The target is a radical SAM superfamily protein from Gammaproteobacteria: MIPARITEALVERFARSTLQILLVNHINHANEVDETFRQAMAKLRRVGVTLLNQSVLLRGVNDNAQTLANLSNALFDAGVMPYYLHVLDKVQGAAHFMVSDDEARQIMRELLTLVSGYLVPKLAREIGGEPSKTPLDLQLRQQ

The starting binder is a nanobody (VHH): DVQLQASGGGSVQAGGSLRLSCVASQNIFSRSLSGWYRQVPGSQRERVALIYGTRIYYAGSVEGRFTISRDNAKNSIYLQMNNLKPEDSAVYYCRAIMVRSYWGQGTQVTVSS

A model of the two together, with the target as the first chain:
């Protein structure tokens, strides 16, 4: 669901629901967490919606630990928890946008030193045709 | 869910132009890695052009001839294809990668000598 489409009618419908509602955002960089987004998330928080975020790891956008830490902190301040960080494969991203698995692991190892563990997203790849995402092991004991 | 509809294919003489369009059922292109792929029967799909924010990638075989663009108000991306060659003949697919991939159904481009 795109945050710019959060209307008062939608919020009222969620407020009347007896089910636990979860909304997953798609924010890749802290500069996307603007006042409009924060206000939309605040409306949802007031009615008990659980707020998560998924991102795509993109070269030249968020391919370093400090940028990802800034994103996690901005999301948390808006009441949104990081969920998955997806790694593109060779077919999806071309060298211009792709971050290799080894680079991604290194970025995540560094991110673990910059934010609390609950603010570190799960590094994963979506494999076409599979029912679930494939986690990538960070290989913390290998250096 | 998100649906992508590709259109604008057709037959054209070598040296001609075509403009492909891909319309999304909701605003997805402003936040996704998006673009165009093409496939010739018996081959794997190849990347033609990708766009994210202001950053654009072109395959070497099309650079200078093709231009990708995005119109967020229309939930659309486009591929302007100029100076077409017979080797550009393929089915062209649009794609949006946000967390999962969304594909259009494809549009045929046929370039005659």
């Amino acid at each position: 669901m795109i945050p710019a489409r959060i209307t008062e009618a939608l919020v009222e419908r969620f407020a009347r629901s007896t089910l636990q509602i979860l909304l997953v955002n798609h924010i890749n960089h802290a500069n996307e967490v603007d006042e409009t987004f924060r206000q939309a998330m605040a409306k949802l928080r007031r009615v008990g919606v659980t707020l998560l975020n998924q991102s795509v790891l993109l070269r030249g956008v968020n391919d370093n630990a400090q940028t990802l830490a800034n994103l996690s902190n901005a999301l948390f301040d808006a009441g949104v928890m990081p969920y998955y960080l997806h790694v593109l494969d060779k077919v999806q991203g071309a060298a211009h946008f792709m971050v290799s698995d080894d680079e991604a692991r290194q970025i995540m190892r560094e991110l673990l030193t910059l934010v609390s563990g609950y603010l570190v997203p799960k590094l994963a790849r979506e494999i076409g045709g599979e029912p679930s995402k494939t986690p990538l092991d960070l290989q913390l004991r290998q250096q | 869910d998100v649906q992508l509809q590709a259109s604008g294919g057709g037959s054209v003489q070598a040296g001609g132009s075509l403009r492909l369009s891909c319309v999304a059922s909701q605003n997805i292109f402003s936040r996704s890695l998006s673009g165009w792929y093409r496939q010739v029967p018996g081959s794997q799909r190849e990347r033609v052009a990708l766009i994210y924010g202001t950053r654009i990638y072109y395959a070497g075989s099309v650079e200078g001839r093709f231009t990708i663009s995005r119109d967020n108000a229309k939930n659309s991306i486009y591929l302007q294809m100029n100076n077409l060659k017979p080797e550009d003949s393929a089915v062209y697919y649009c794609r949006a990668i946000m967390v999962r991939s969304y594909w259009g159904q494809g549009t045929q481009v046929t370039v005659s000598s």

The target site spans strand residues such as His26, His86 and Leu88, loops carrying Asn28, Leu58 to Val61 and Val91 to Ala94, and the helical residues Glu32, His96 and Phe97. Numbering is sequential along each chain, with no antibody scheme. All structures and binding outcomes here are computed, not measured. Each step mutates the parent, meaning the best design so far.

## Step 1: Met98

Arginine goes in place of CDR3's Met98, which rests against target His26. Predicted affinity is essentially unchanged, so methionine stays. Arginine touches the same histidine, suggesting that its long aliphatic stem can stand in for methionine.

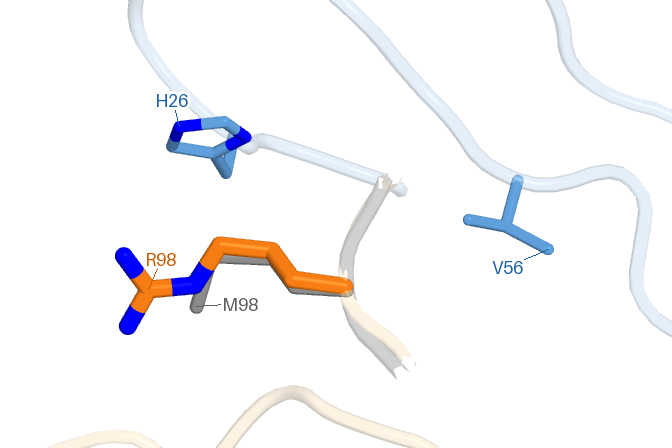
Arginine in place of Met98 near target His26 and Val56, with the old side chain gray, the new orange and target residues blue. These views use one predicted model apiece and draw its polar contacts as dashes; a bond that most other predictions lack is treated as absent in the text.

## Step 2: Ile97

Next is tyrosine in place of Ile97, which contacts target Gln92. The modelled interaction gets weaker, and isoleucine stays. The ring lies against target Val56 and Leu88 instead, perhaps too bulky for isoleucine's spot.

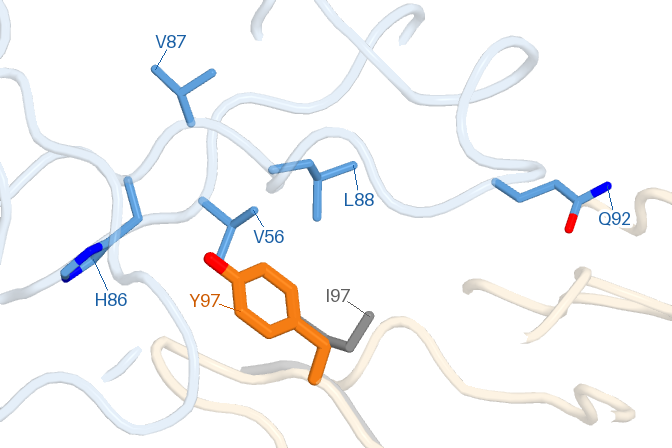
Tyrosine in place of Ile97, with target Val56, Leu88 and Gln92.

## Step 3: Ser30 and Tyr57

This step puts histidine in place of Ser30, which has no stable contact, and valine in place of CDR2's Tyr57, which touches target Ala94 and His96. Predicted affinity increases, and both mutations carry forward.

His30 finds no lasting partner, while Val57 meets target His96 and Phe97. The pose shifts: binder Arg45 gains a backbone hydrogen bond to target Gln92, Arg31 loses its salt bridge to target Glu32, and Val99 leaves target His26. The smaller valine may allow better seating, but neither mutation is tested alone.

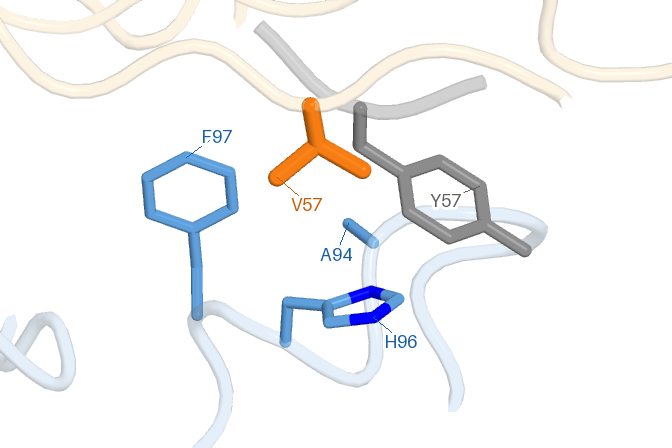
Valine in place of Tyr57, with target Ala94, His96 and Phe97.

## Step 4: Ile97 and Arg100

Valine goes in place of both Ile97, now grazing target Leu88 and Val91, and Arg100, now without a stable contact. The predicted loss is large, and the pair is dropped. Val97 brushes target Leu88, Val100 brushes target Glu126, and binder His30 picks up target Met1. These small differences don't explain the loss.

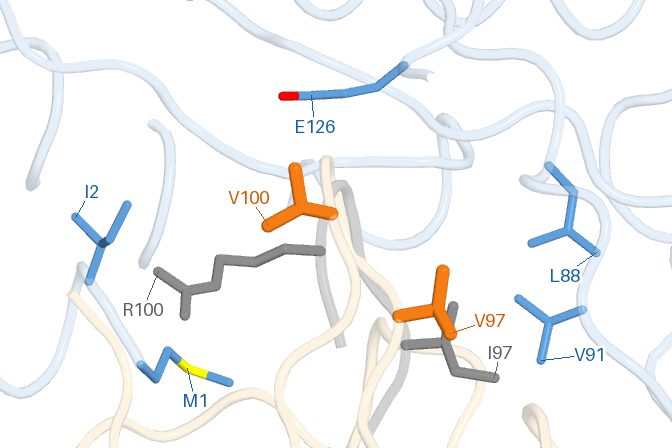
Valines in place of Ile97 and Arg100, with target Leu88, Val91 and Glu126.

## Step 5: Tyr52

Arginine goes in place of CDR2's Tyr52, which hydrogen-bonds to target Asn28 and Glu32 and lies against Leu58 and Val61. The modelled interface deteriorates sharply, so tyrosine stays. The variant cannot be placed reliably, plausibly because this partly hydrophobic patch needs a ring with a polar tip.

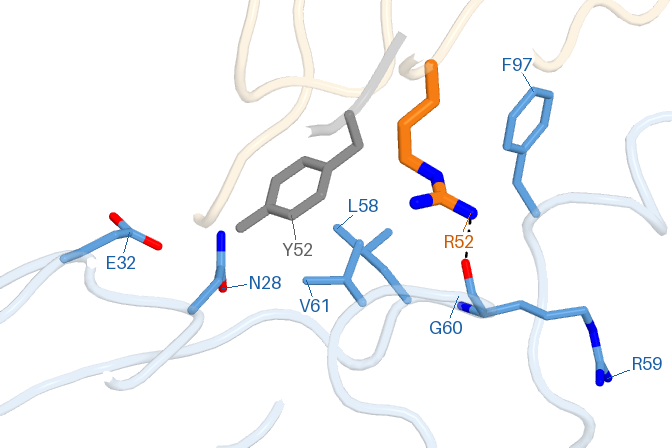
Arginine in place of Tyr52, with target Asn28, Glu32, Leu58 and Val61.

## Step 6: Arg55

The mutation is asparagine in place of CDR2's Arg55, which touches target Phe97 and hydrogen-bonds to the backbone of target Arg59. The modelled interaction gets stronger, making this the parent. Asn55 keeps the Phe97 contact and bonds to target Gly60's backbone, while binder Tyr52 adds packing against target Asn28. A short, neutral amide may fit this loop more closely.

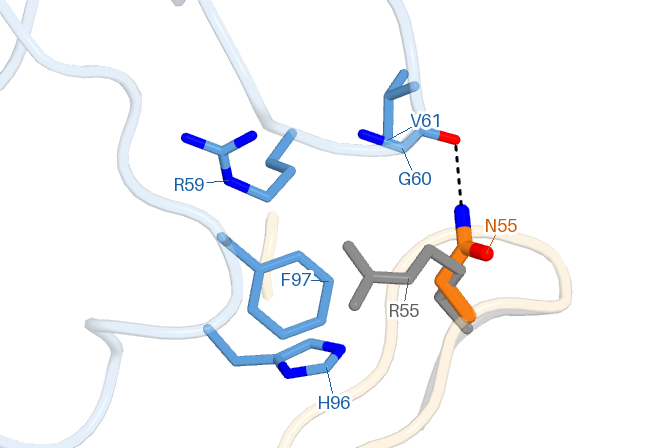
Asparagine in place of Arg55, with target Arg59, Gly60 and Phe97.

## Step 7: His30 and Leu50

Tyrosine in place of His30, which grazes target Glu32, comes with isoleucine in place of Leu50, which sits against target Ala94 and Phe97. Predicted affinity decreases steeply, and neither is kept. No dependable pose emerges. Isoleucine's branching near the backbone could disturb the packing, but the tyrosine could equally be responsible.

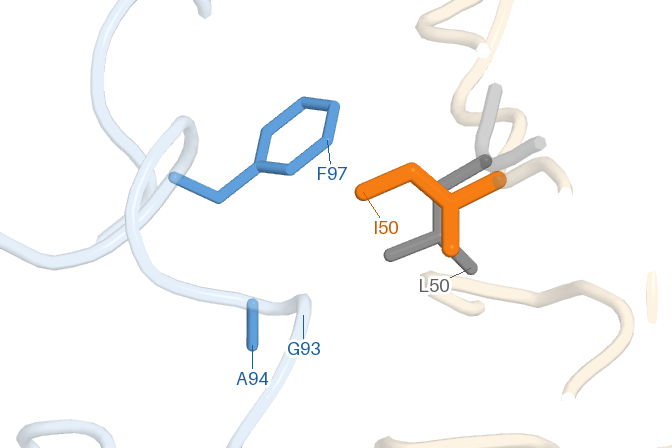
Isoleucine in place of Leu50, with target Gly93, Ala94 and Phe97.

## Step 8: Arg31

Serine goes in place of CDR1's Arg31, which leans on target His26 and makes a backbone hydrogen bond to target Asn28. The result is a predicted gain, and serine joins the parent. Only the backbone bond remains, so the contacts don't explain the gain, though shedding a large, flexible side chain might ease crowding.

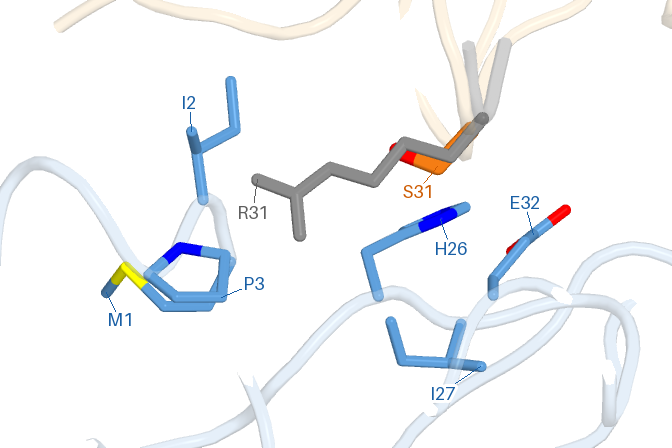
Serine in place of Arg31, with target His26 and Glu32.

## Step 9: Tyr52

Arginine in place of Tyr52 returns on the new parent, where tyrosine bonds to target Asn28 and Glu32 and packs against Asn28, Leu58 and Val61. A large predicted loss leaves the parent standing. Again the pose is uncertain, suggesting that the intervening mutations have not reduced the reliance on tyrosine.

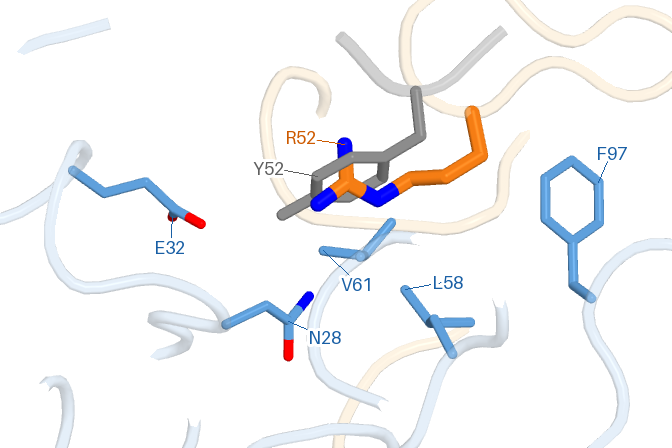
Arginine in place of Tyr52, among target Asn28, Glu32, Val61 and Phe97.

## Step 10: Leu33 and Met98

This step pairs proline in place of Leu33, which touches target Phe97, with arginine in place of Met98, which touches target His26. The modelled interaction gets much weaker, and both are discarded. No reliable pose is found. Arginine alone was neutral on an earlier parent, so suspicion falls on proline, which may distort the CDR1 backbone.

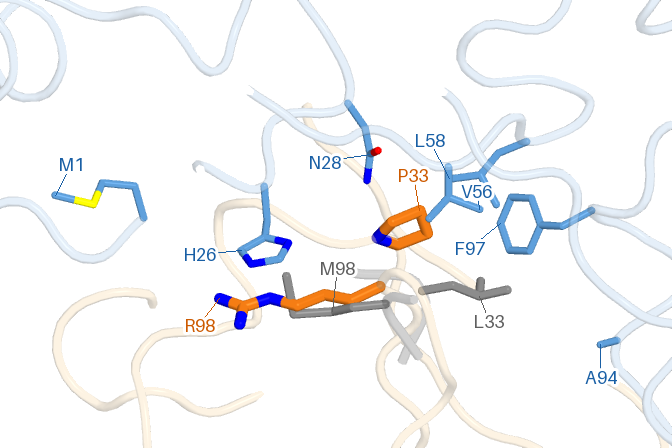
Proline in place of Leu33 and arginine in place of Met98, with target His26 and Phe97.

## Step 11: Ile97 and Met98

Methionine goes in place of Ile97, now against target Val91, and arginine in place of Met98, against target His26. Predicted affinity decreases greatly, so the parent stays. Met97 reaches target Leu88 and Val91, and Arg98 adds a hydrogen bond to target His26, but binder Gln26 loses target Ile2. The new contacts may cost fit elsewhere, though the two mutations' roles are unresolved.

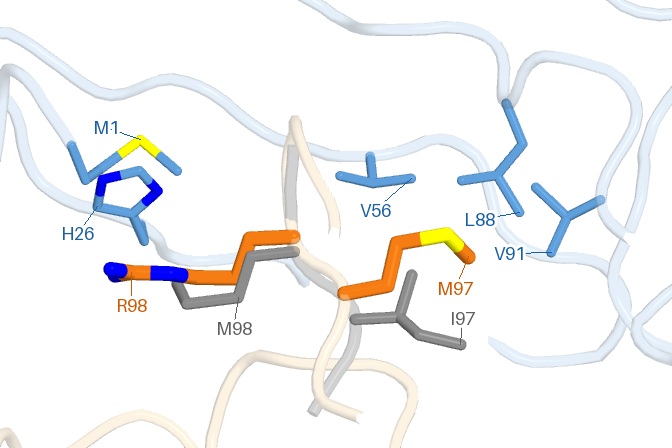
Methionine in place of Ile97 and arginine in place of Met98, with target His26, Leu88 and Val91.

## Step 12: Tyr52

Now lysine goes in place of Tyr52, the partner of target Asn28, Glu32, Leu58 and Val61. The modelled interface deteriorates severely, and lysine is rejected. There is no trustworthy pose. As with arginine, a positive charge near target Glu32 apparently cannot replace the ring and hydroxyl.

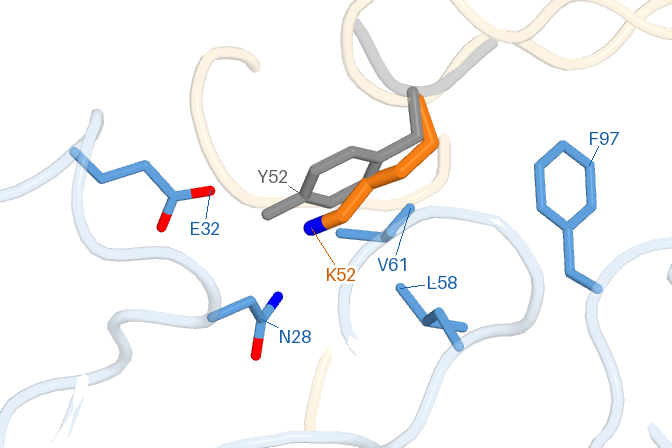
Lysine in place of Tyr52, overlaid on the parent's pose, with target Asn28, Glu32 and Leu58.

## Step 13: Tyr52

Threonine in place of Tyr52 puts a smaller hydroxyl-bearing residue where tyrosine meets those same four target residues. The predicted loss is large, and tyrosine remains. Thr52 touches target Val61 and Phe97 but makes neither hydrogen bond, probably because it is too short.

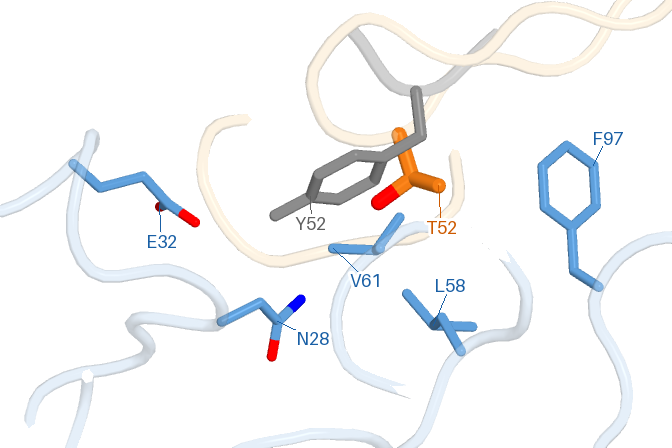
Threonine in place of Tyr52, with target Asn28, Glu32, Val61 and Phe97.

## Step 14: Ser31 and Asn55

Arginine goes in place of Ser31, whose backbone bonds to target Asn28, and leucine in place of Asn55, which engages target Gly60 and Phe97. The modelled interaction gets far weaker, and neither is retained. The pose is unresolved. Both mutations remove earlier favorable choices, and leucine's side chain cannot hydrogen-bond, so either may contribute.

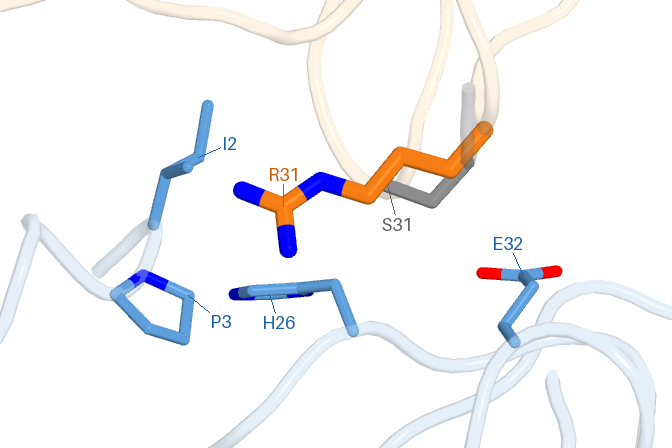
Arginine in place of Ser31, with target His26 and Glu32.

## Step 15: Met98

Here serine goes in place of Met98, the partner of target His26. Predicted affinity decreases, so methionine stays. Ser98 only skims target Val56 and Leu88. Binder Ser31 picks up target His26, while Gln26 loses target Ile2. Given arginine's earlier tolerance, position 98 seems to need length.

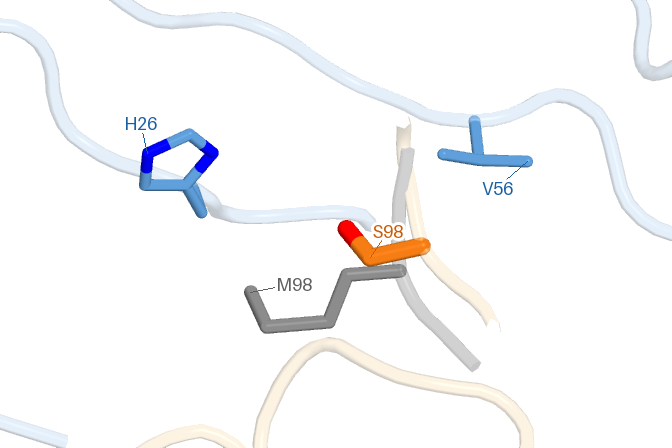
Serine in place of Met98, with target His26 and Val56.

## Step 16: Leu50 and Val57

Histidine goes in place of Leu50, which contacts target Ala94 and Phe97, and methionine in place of Val57, which contacts target His96 and Phe97. The modelled interface deteriorates heavily, and the pair is dropped. The binder has no convincing placement, possibly because one or both larger side chains disrupt packing around target Phe97.

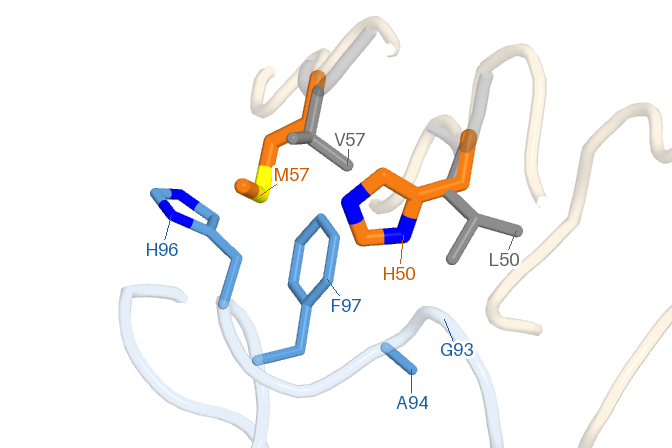
Histidine in place of Leu50 and methionine in place of Val57, overlaid on the parent's pose, with target Ala94, His96 and Phe97.

## Step 17: Ile28

Leucine goes in place of CDR1's Ile28, which lightly touches target Ile2. Predicted affinity holds about level, and the parent stays. Leu28 makes no persistent contact, consistent with a peripheral position.

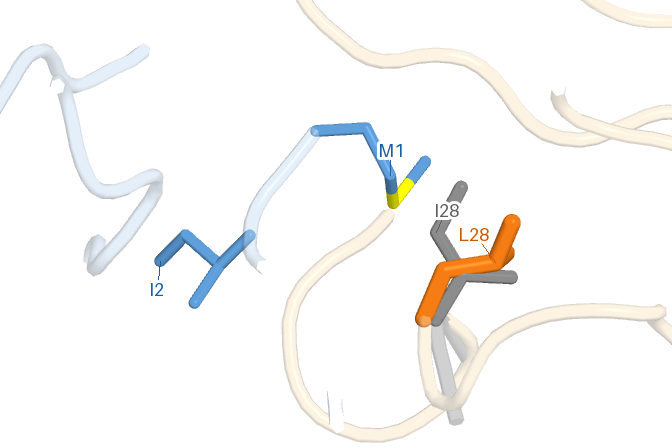
Leucine in place of Ile28, with target Met1 and Ile2.

## Step 18: Val99

The mutation is isoleucine in place of CDR3's Val99, which rests on target His86 and Glu126. The modelled interaction is about as strong as before, so valine stays. Ile99 keeps both contacts and adds target Gln54, so the extra carbon appears to fit without helping.

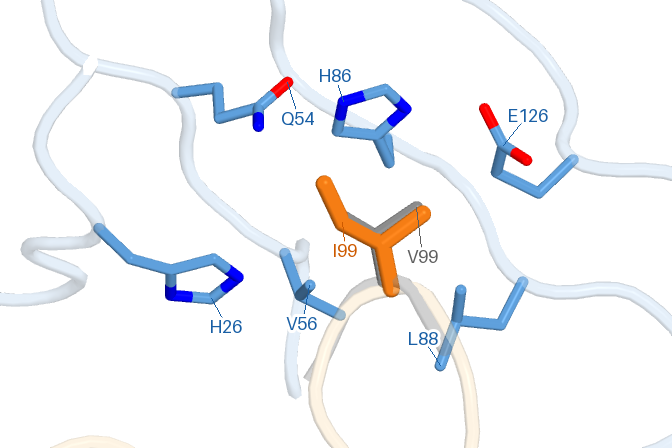
Isoleucine in place of Val99, with target Gln54, His86 and Glu126.

## The overall best design

The design from step 8 shows a large predicted gain over the start. It carries histidine in place of Ser30, serine in place of Arg31, asparagine in place of Arg55 and valine in place of Tyr57.

Its sequence is: DVQLQASGGGSVQAGGSLRLSCVASQNIFHSSLSGWYRQVPGSQRERVALIYGTNIVYAGSVEGRFTISRDNAKNSIYLQMNNLKPEDSAVYYCRAIMVRSYWGQGTQVTVSS

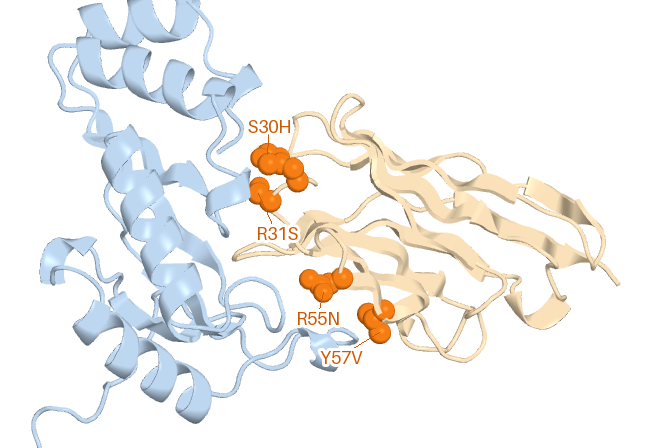
The final complex, with the target pale blue, the binder pale orange and side chains that differ from the start as orange spheres.

## What this target wants

The predictions most clearly favor tyrosine at binder position 52, where it bonds to target Asn28 and Glu32 while covering Leu58 and Val61. Around target Phe97 they favor aliphatic Leu33, Leu50 and Val57, although these were only varied in paired mutations, plus a short polar Asn55 that reaches the target backbone.

Elsewhere, the models prefer serine to arginine at 31, isoleucine at 97, a long side chain at 98 against target His26, and valine or isoleucine at 99. Framework Tyr37, Arg45 and Arg47, with CDR3's Arg95, hydrogen-bond to the target's Gln92 and Gly93 loop and remain untested.

The predictions argue against arginine, lysine or threonine at 52, a bulky ring at 97 and a tiny residue at 98, and more tentatively against disturbing the leucines beside target Phe97. Extra contacts alone do not reliably increase predicted affinity.